The target is 6-carboxy-5,6,7,8-tetrahydropterin synthase from Bacteroidota.

Target sequence: MDYGHQFFYDICAMIYITRKEHFNAAHKLFREEWSNDKNAEMFGKCSNPNWHGHNYDLFVTVKGEVNPETGFVIDLKDLKQIINSRVIDKLDHKNINLDVDFMKGKMASTEMLAMEIFNQLKGEIESKGAALHSIKLFETENNFVEYFG

Starting minibinder sequence: MLFIGIEDIIDDIFFDDEDEGEKEYEFPDPVDPTKLNRIIAKVLKELYEKYGKGFSIKFEIESDNTAKLTIKRL

All structures and effects on binding described here come from computation, and none has been measured.

Variant L74F is predicted to behave as a better binder than the starting design. The start has no reliably modelled placement on the target, and in the variant, binder F74 sits in a loop without any consistent target contact. The contacts therefore do not explain the gain. L74F is kept, and this variant becomes the working design.

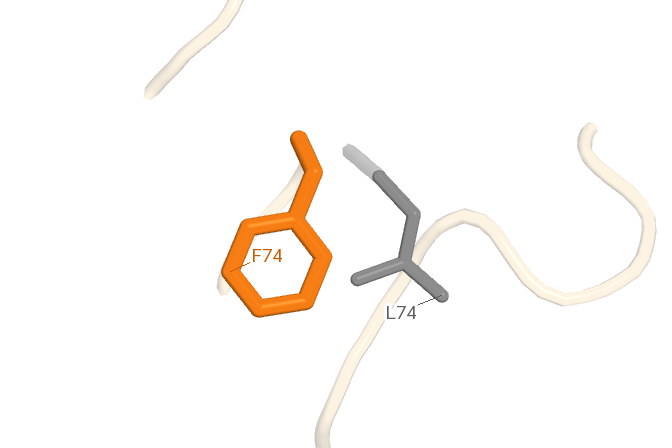
Binder swap L74F, with the old binder laid onto the new pose, the old side chain gray and the new one orange; target residues, blue in other close-ups, are too distant to be drawn. Each close-up shows one of several predicted models, with close polar atoms joined by dashes; the text counts only contacts that most of the models share.

With K58E, predicted binding moves sharply downward. Binder K58, on the second strand, only grazes target Y16, yet with glutamate there the complex can no longer be modelled with confidence. The swap reverses a charge, but so light a contact does little to explain the size of the loss. The working design keeps K58.

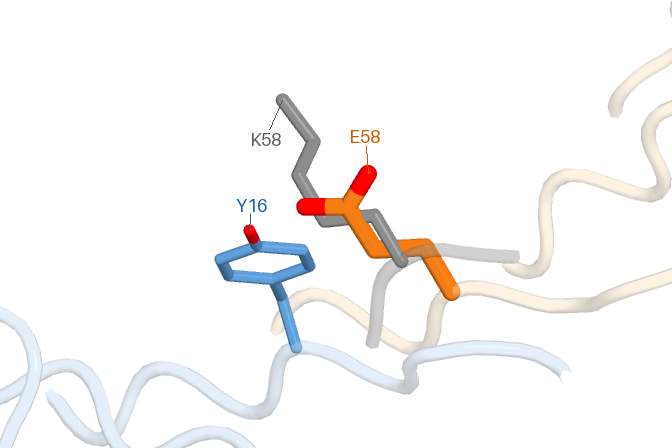
Binder swap K58E beside target Y16, with the variant laid onto the earlier design's pose.

For the A41L variant, the computed verdict is detrimental. Binder A41, on the second helix, rests against target G71, whereas the leucine variant has no dependable placement. Glycine lets a neighbouring helix approach closely, so there may be room for a methyl group and little more. Alanine stays.

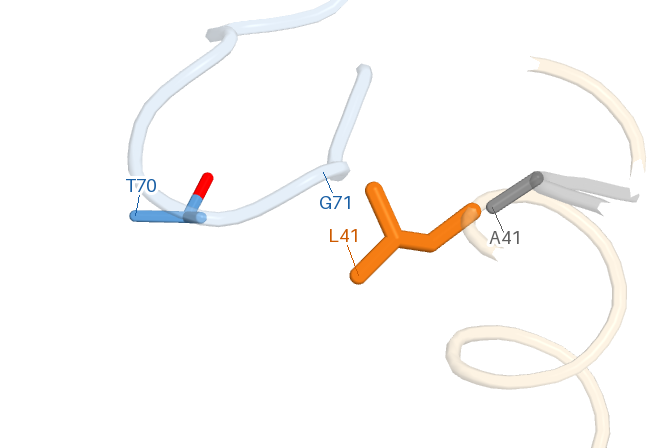
Binder swap A41L with target T70 and G71.

In the L36I variant, the modelled association with the target is weaker than in the working design. Binder L36, also on the second helix, lies against target L76; with isoleucine, the binding arrangement is uncertain. Both side chains are hydrophobic and equal in size, which suggests that branching nearer the backbone suits this helix or its packing less well. The swap is dropped.

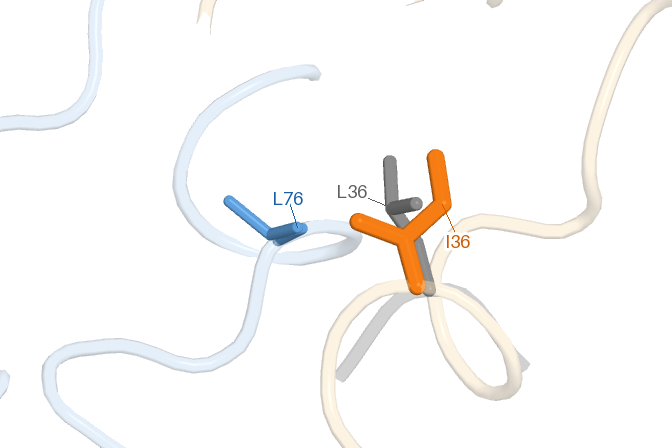
Binder swap L36I with target L76.

N37K appears strongly detrimental to predicted binding. From the second helix, binder N37 nestles against target F72, D75 and L76 and forms hydrogen bonds to the backbone of target I74 and L76. The lysine variant cannot be placed reliably. A short amide can both donate and accept hydrogen bonds, and the longer lysine, which only donates, probably cannot match this loop despite the nearby acidic residue. N37 is retained.

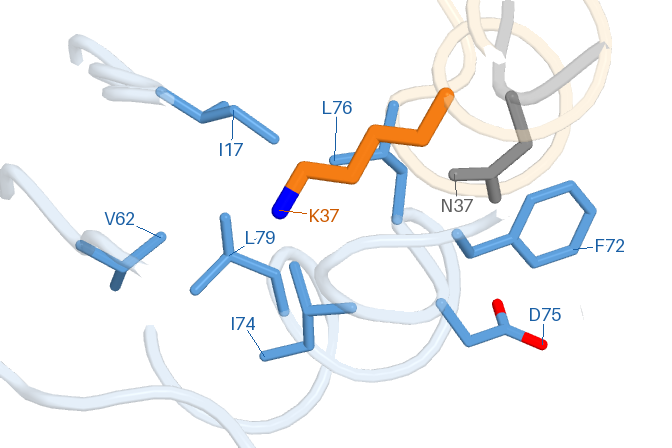
Binder swap N37K, laid onto the earlier design's pose, among target I17, V62, F72, I74, D75, L76 and L79.

The predicted affinity conferred by L44M roughly equals that of the working design. Binder L44, on the second helix, contacts target I15, while methionine reaches target A13 and V66 as well. This nonpolar patch seems to accept either hydrophobic side chain, and the wider reach brings no evident advantage. The working design keeps leucine.

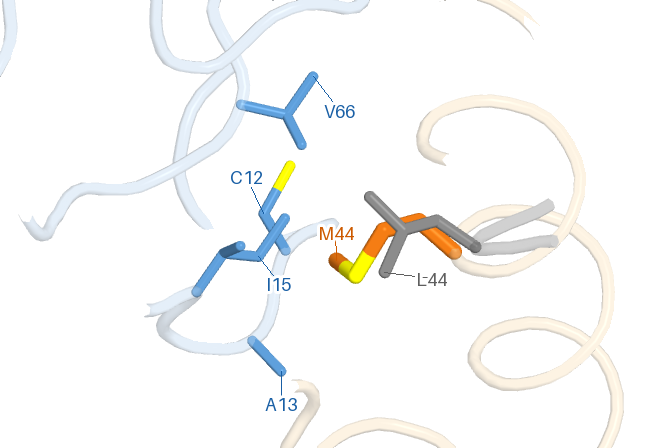
Binder swap L44M with target C12, A13, I15 and V66.

Variant E62Q is modelled as a compromised binder relative to the working design. Binder E62, on the second strand, forms a salt bridge with target K20, and the glutamine variant has no well-defined position on the target. Glutamine has a similar shape but no charge, so it may give up the attraction without supplying anything in return. The swap is not carried forward.

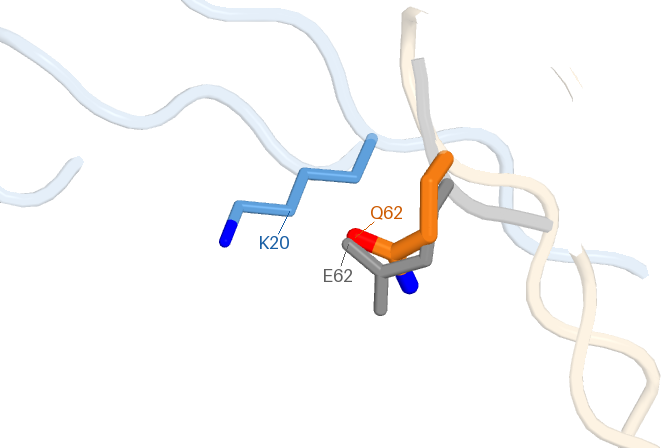
Binder swap E62Q with target K20.

With P33D, predicted binding moves upward. Binder P33, at the beginning of the second helix, sits against target L76 and K77. Aspartate preserves those contacts and adds a salt bridge with target R19. Nearby, binder N37 gains a hydrogen bond to target D75 and loses the one to the backbone of target I74. The new charge pair is a plausible source of the gain, and aspartate is also generally well suited to the first turn of a helix. P33D joins L74F in the working design.

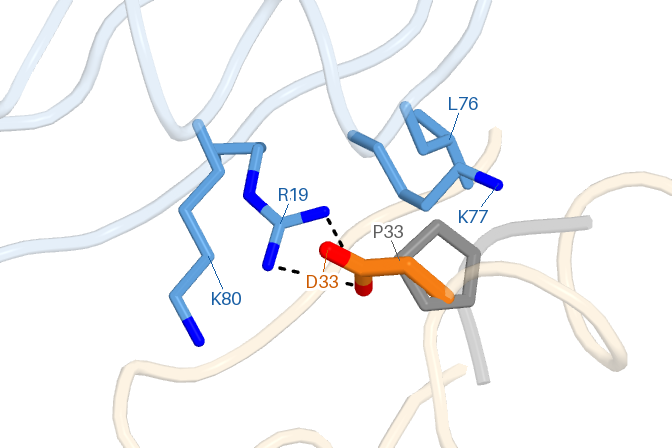
Binder swap P33D with target R19, L76, K77 and K80.

For the E62L variant, the computed verdict is beneficial. The salt bridge from binder E62 to target K20 gives way to leucine packing against the same lysine. Elsewhere, binder K53 meets target C12, binder K58 settles against target Y16, and binder F55 gains a backbone hydrogen bond with target M14. Binder I61 and N65 lose their interactions with target R19, and binder S63 loses its backbone bond with target K20.

Leucine may suit the hydrocarbon stem of lysine, compensating for the lost charge as glutamine could not. However, the glutamine variant lacks P33D, and the changes along the strand may also contribute. E62L enters the working design.

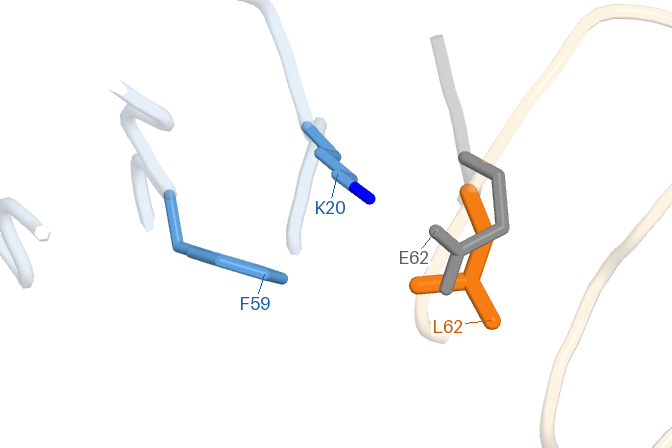
Binder swap E62L with target K20 and F59.

In the I57T variant, the association with the target is expected to be far weaker than in the working design. Binder I57, on the second strand, pairs its backbone with target M14 and Y16 while its side chain lies against target I15. No trustworthy arrangement emerges with threonine. Although threonine is comfortable in strands, it is smaller and polar, so the pairing probably needs hydrophobic support here. Isoleucine stays.

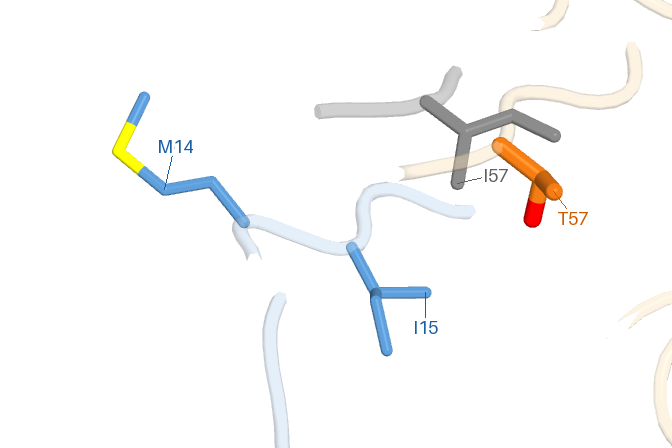
Binder swap I57T, laid onto the earlier design's pose, beside target M14 and I15.

D33G appears highly detrimental to modelled binding. The salt bridge from binder D33 to target R19 disappears, and glycine only brushes target L76 and K77. Binder L36 also loses its packing against target L76, as does binder A41 against target G71, while binder N37 trades its hydrogen bond with target D75 for one with the backbone of target I74. Lost charge and added flexibility may together loosen the seating of the helix. D33 is retained.

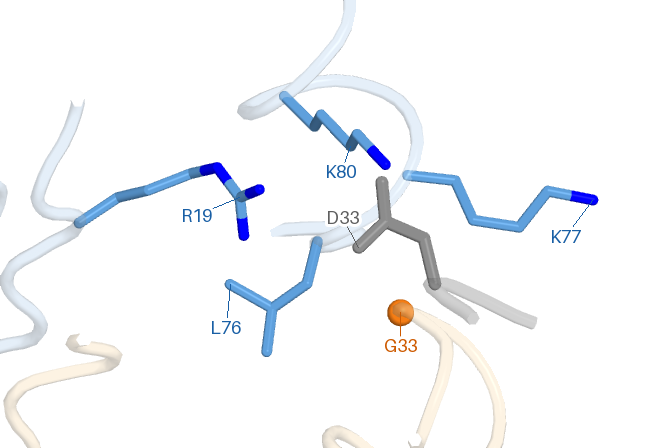
Binder swap D33G with target R19, L76, K77 and K80.

The predicted affinity conferred by N37Y falls far behind that of the working design. At this stage, binder N37 contacts target F72 and L76 and hydrogen-bonds to target D75 and the L76 backbone. With tyrosine, the binder's placement becomes uncertain. The ring is probably too bulky for this site, and its hydroxyl too far out to replace the amide. The swap is set aside.

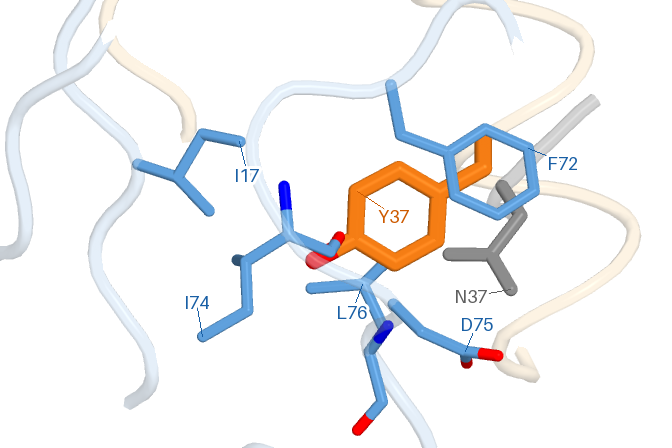
Binder swap N37Y, laid onto the earlier design's pose, among target I17, F72, I74, D75 and L76.

Variant N37K, now made alongside P33D and E62L, is predicted to behave as a severely compromised binder. The hydrogen bonds from binder N37 to target D75 and the L76 backbone give way to a complex with no reliable geometry. Lysine thus fares poorly in both backgrounds, which supports the idea of a local mismatch with the target loop. The working design is unchanged.

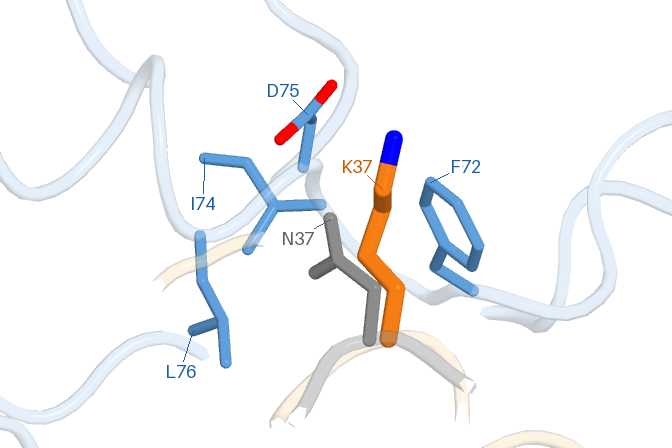
Binder swap N37K, laid onto the earlier design's pose, among target F72, I74, D75 and L76.

With K58A, computed binding moves steeply downward. Binder K58 lies against target Y16, whereas alanine contacts target T18 in a shifted pose. Binder I57 gains a backbone bond with target T18, binder F59 meets target R19, and binder D33 forms a salt bridge with target K80. Meanwhile, binder L44 leaves target V66, and binder Y48 and F55 leave target A13. Taken with K58E, this suggests that lysine's long, positively charged side chain helps keep the strands aligned. K58 stays.

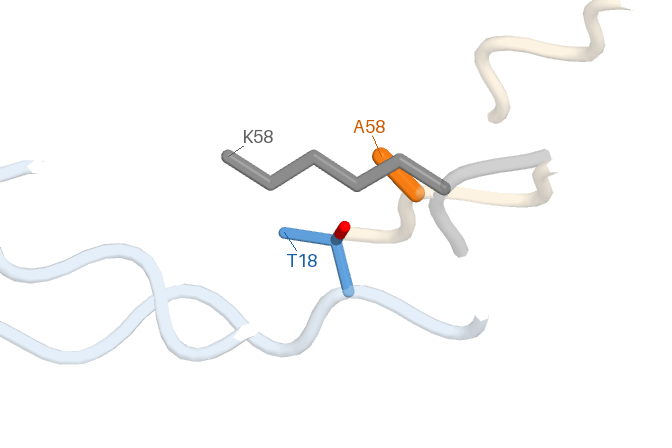
Binder swap K58A beside target T18, with the old binder laid onto the new pose.

For the I61R variant, the computed verdict is strongly detrimental. Binder I61, on the second strand, makes backbone hydrogen bonds with target T18 and K20 and rests its side chain on target L76. The arginine variant has no convincing modelled fit. A long, charged side chain is probably hard to accommodate against that leucine, particularly with the positive target R19 nearby. The working design keeps isoleucine.

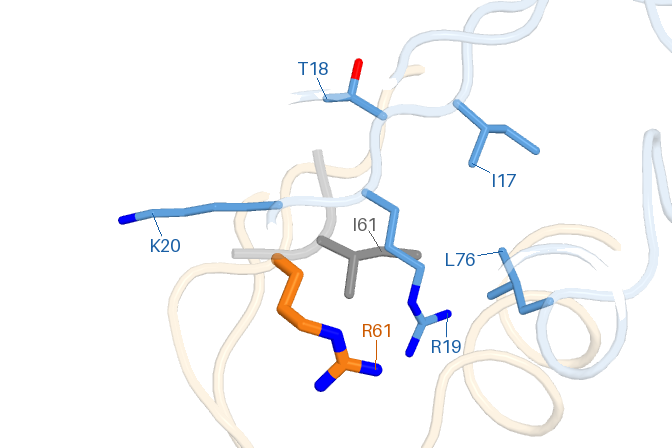
Binder swap I61R, laid onto the earlier design's pose, with target I17, T18, R19, K20 and L76.

In the N37T variant, the predicted hold on the target is much weaker than in the working design. Where binder N37 engages target F72, D75 and L76, threonine is modelled in a different pose, touching target K94 and N95 and hydrogen-bonding to the latter. Threonine may be too short to reproduce the original bonds. Together with the lysine and tyrosine variants, this points to a need for asparagine's particular reach and geometry. The swap is dropped.

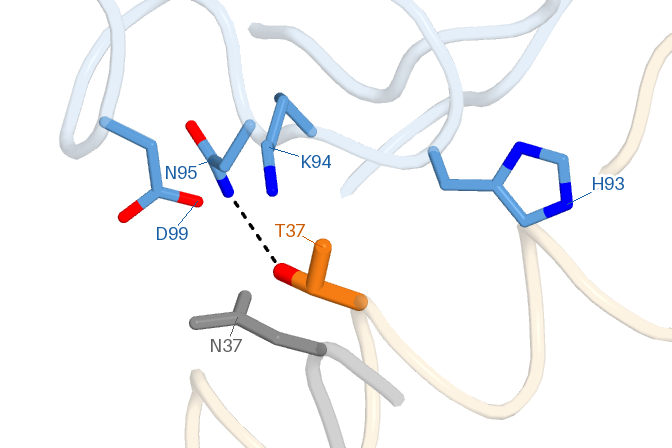
Binder swap N37T with target H93, K94, N95 and D99, with the old binder laid onto the new pose.

L44S appears very detrimental to predicted binding. Binder L44 now fits against target I15 and V66, which serine scarcely reaches. Binder Y48 also loses contact with target A13, and binder F55 loses its backbone bond with target M14. Since methionine is tolerated here, the patch seems to need a sizeable nonpolar side chain, which may also steady the neighbouring contacts. Leucine is retained.

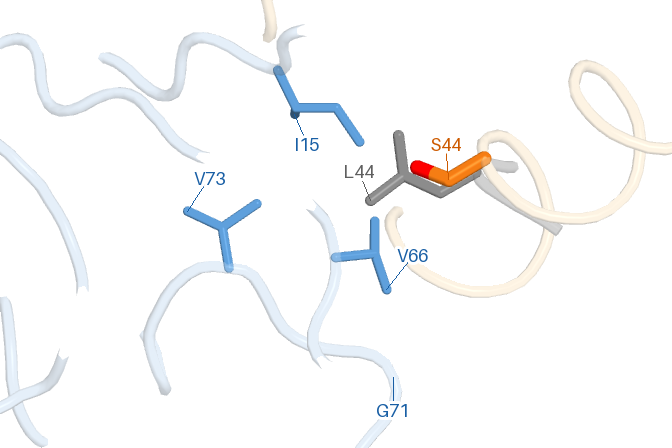
Binder swap L44S with target I15, V66, G71 and V73.

The best design overall carries L74F, P33D and E62L. It is predicted to bind far better than the start, and its interface is modelled with confidence.

Final minibinder sequence: MLFIGIEDIIDDIFFDDEDEGEKEYEFPDPVDDTKLNRIIAKVLKELYEKYGKGFSIKFEILSDNTAKLTIKRF

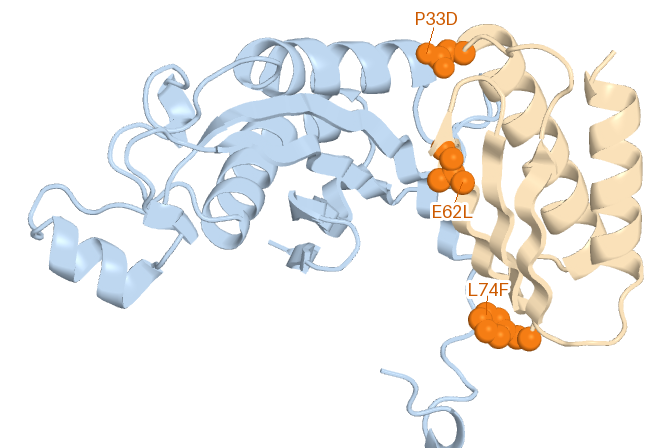
The whole final complex, with the target pale blue, the binder pale orange and the side chains changed by P33D, E62L and L74F shown as orange spheres.

For this target, the predictions favor a binder that combines a paired strand with a closely seated helix. Binder K53, F55, I57, F59 and I61 make backbone hydrogen bonds along target A13 to K20. Hydrophobic side chains at binder positions 57, 59 and 61 cover target I15, I17 and L76, respectively. Among the residues tried, lysine is preferred at binder position 58, beside target Y16, and leucine at 62, beside target K20.

On the binder helix, the predictions favor aspartate at 33 to pair with target R19, leucine at 36 against target L76, and asparagine at 37 to bond with target D75 and the L76 backbone. They also favor a small alanine at 41 against target G71, and leucine or methionine at 44 over target I15 and V66. Phenylalanine is preferred at binder position 74, for reasons the contacts leave open.

The binder changes predicted to be worth avoiding are lysine, tyrosine or threonine at 37, polar or charged replacements at 44, 57 and 61, glycine at 33, and glutamate or alanine at 58. Isoleucine at 36, added bulk at 41 and glutamine at 62 carry smaller but clear predicted costs.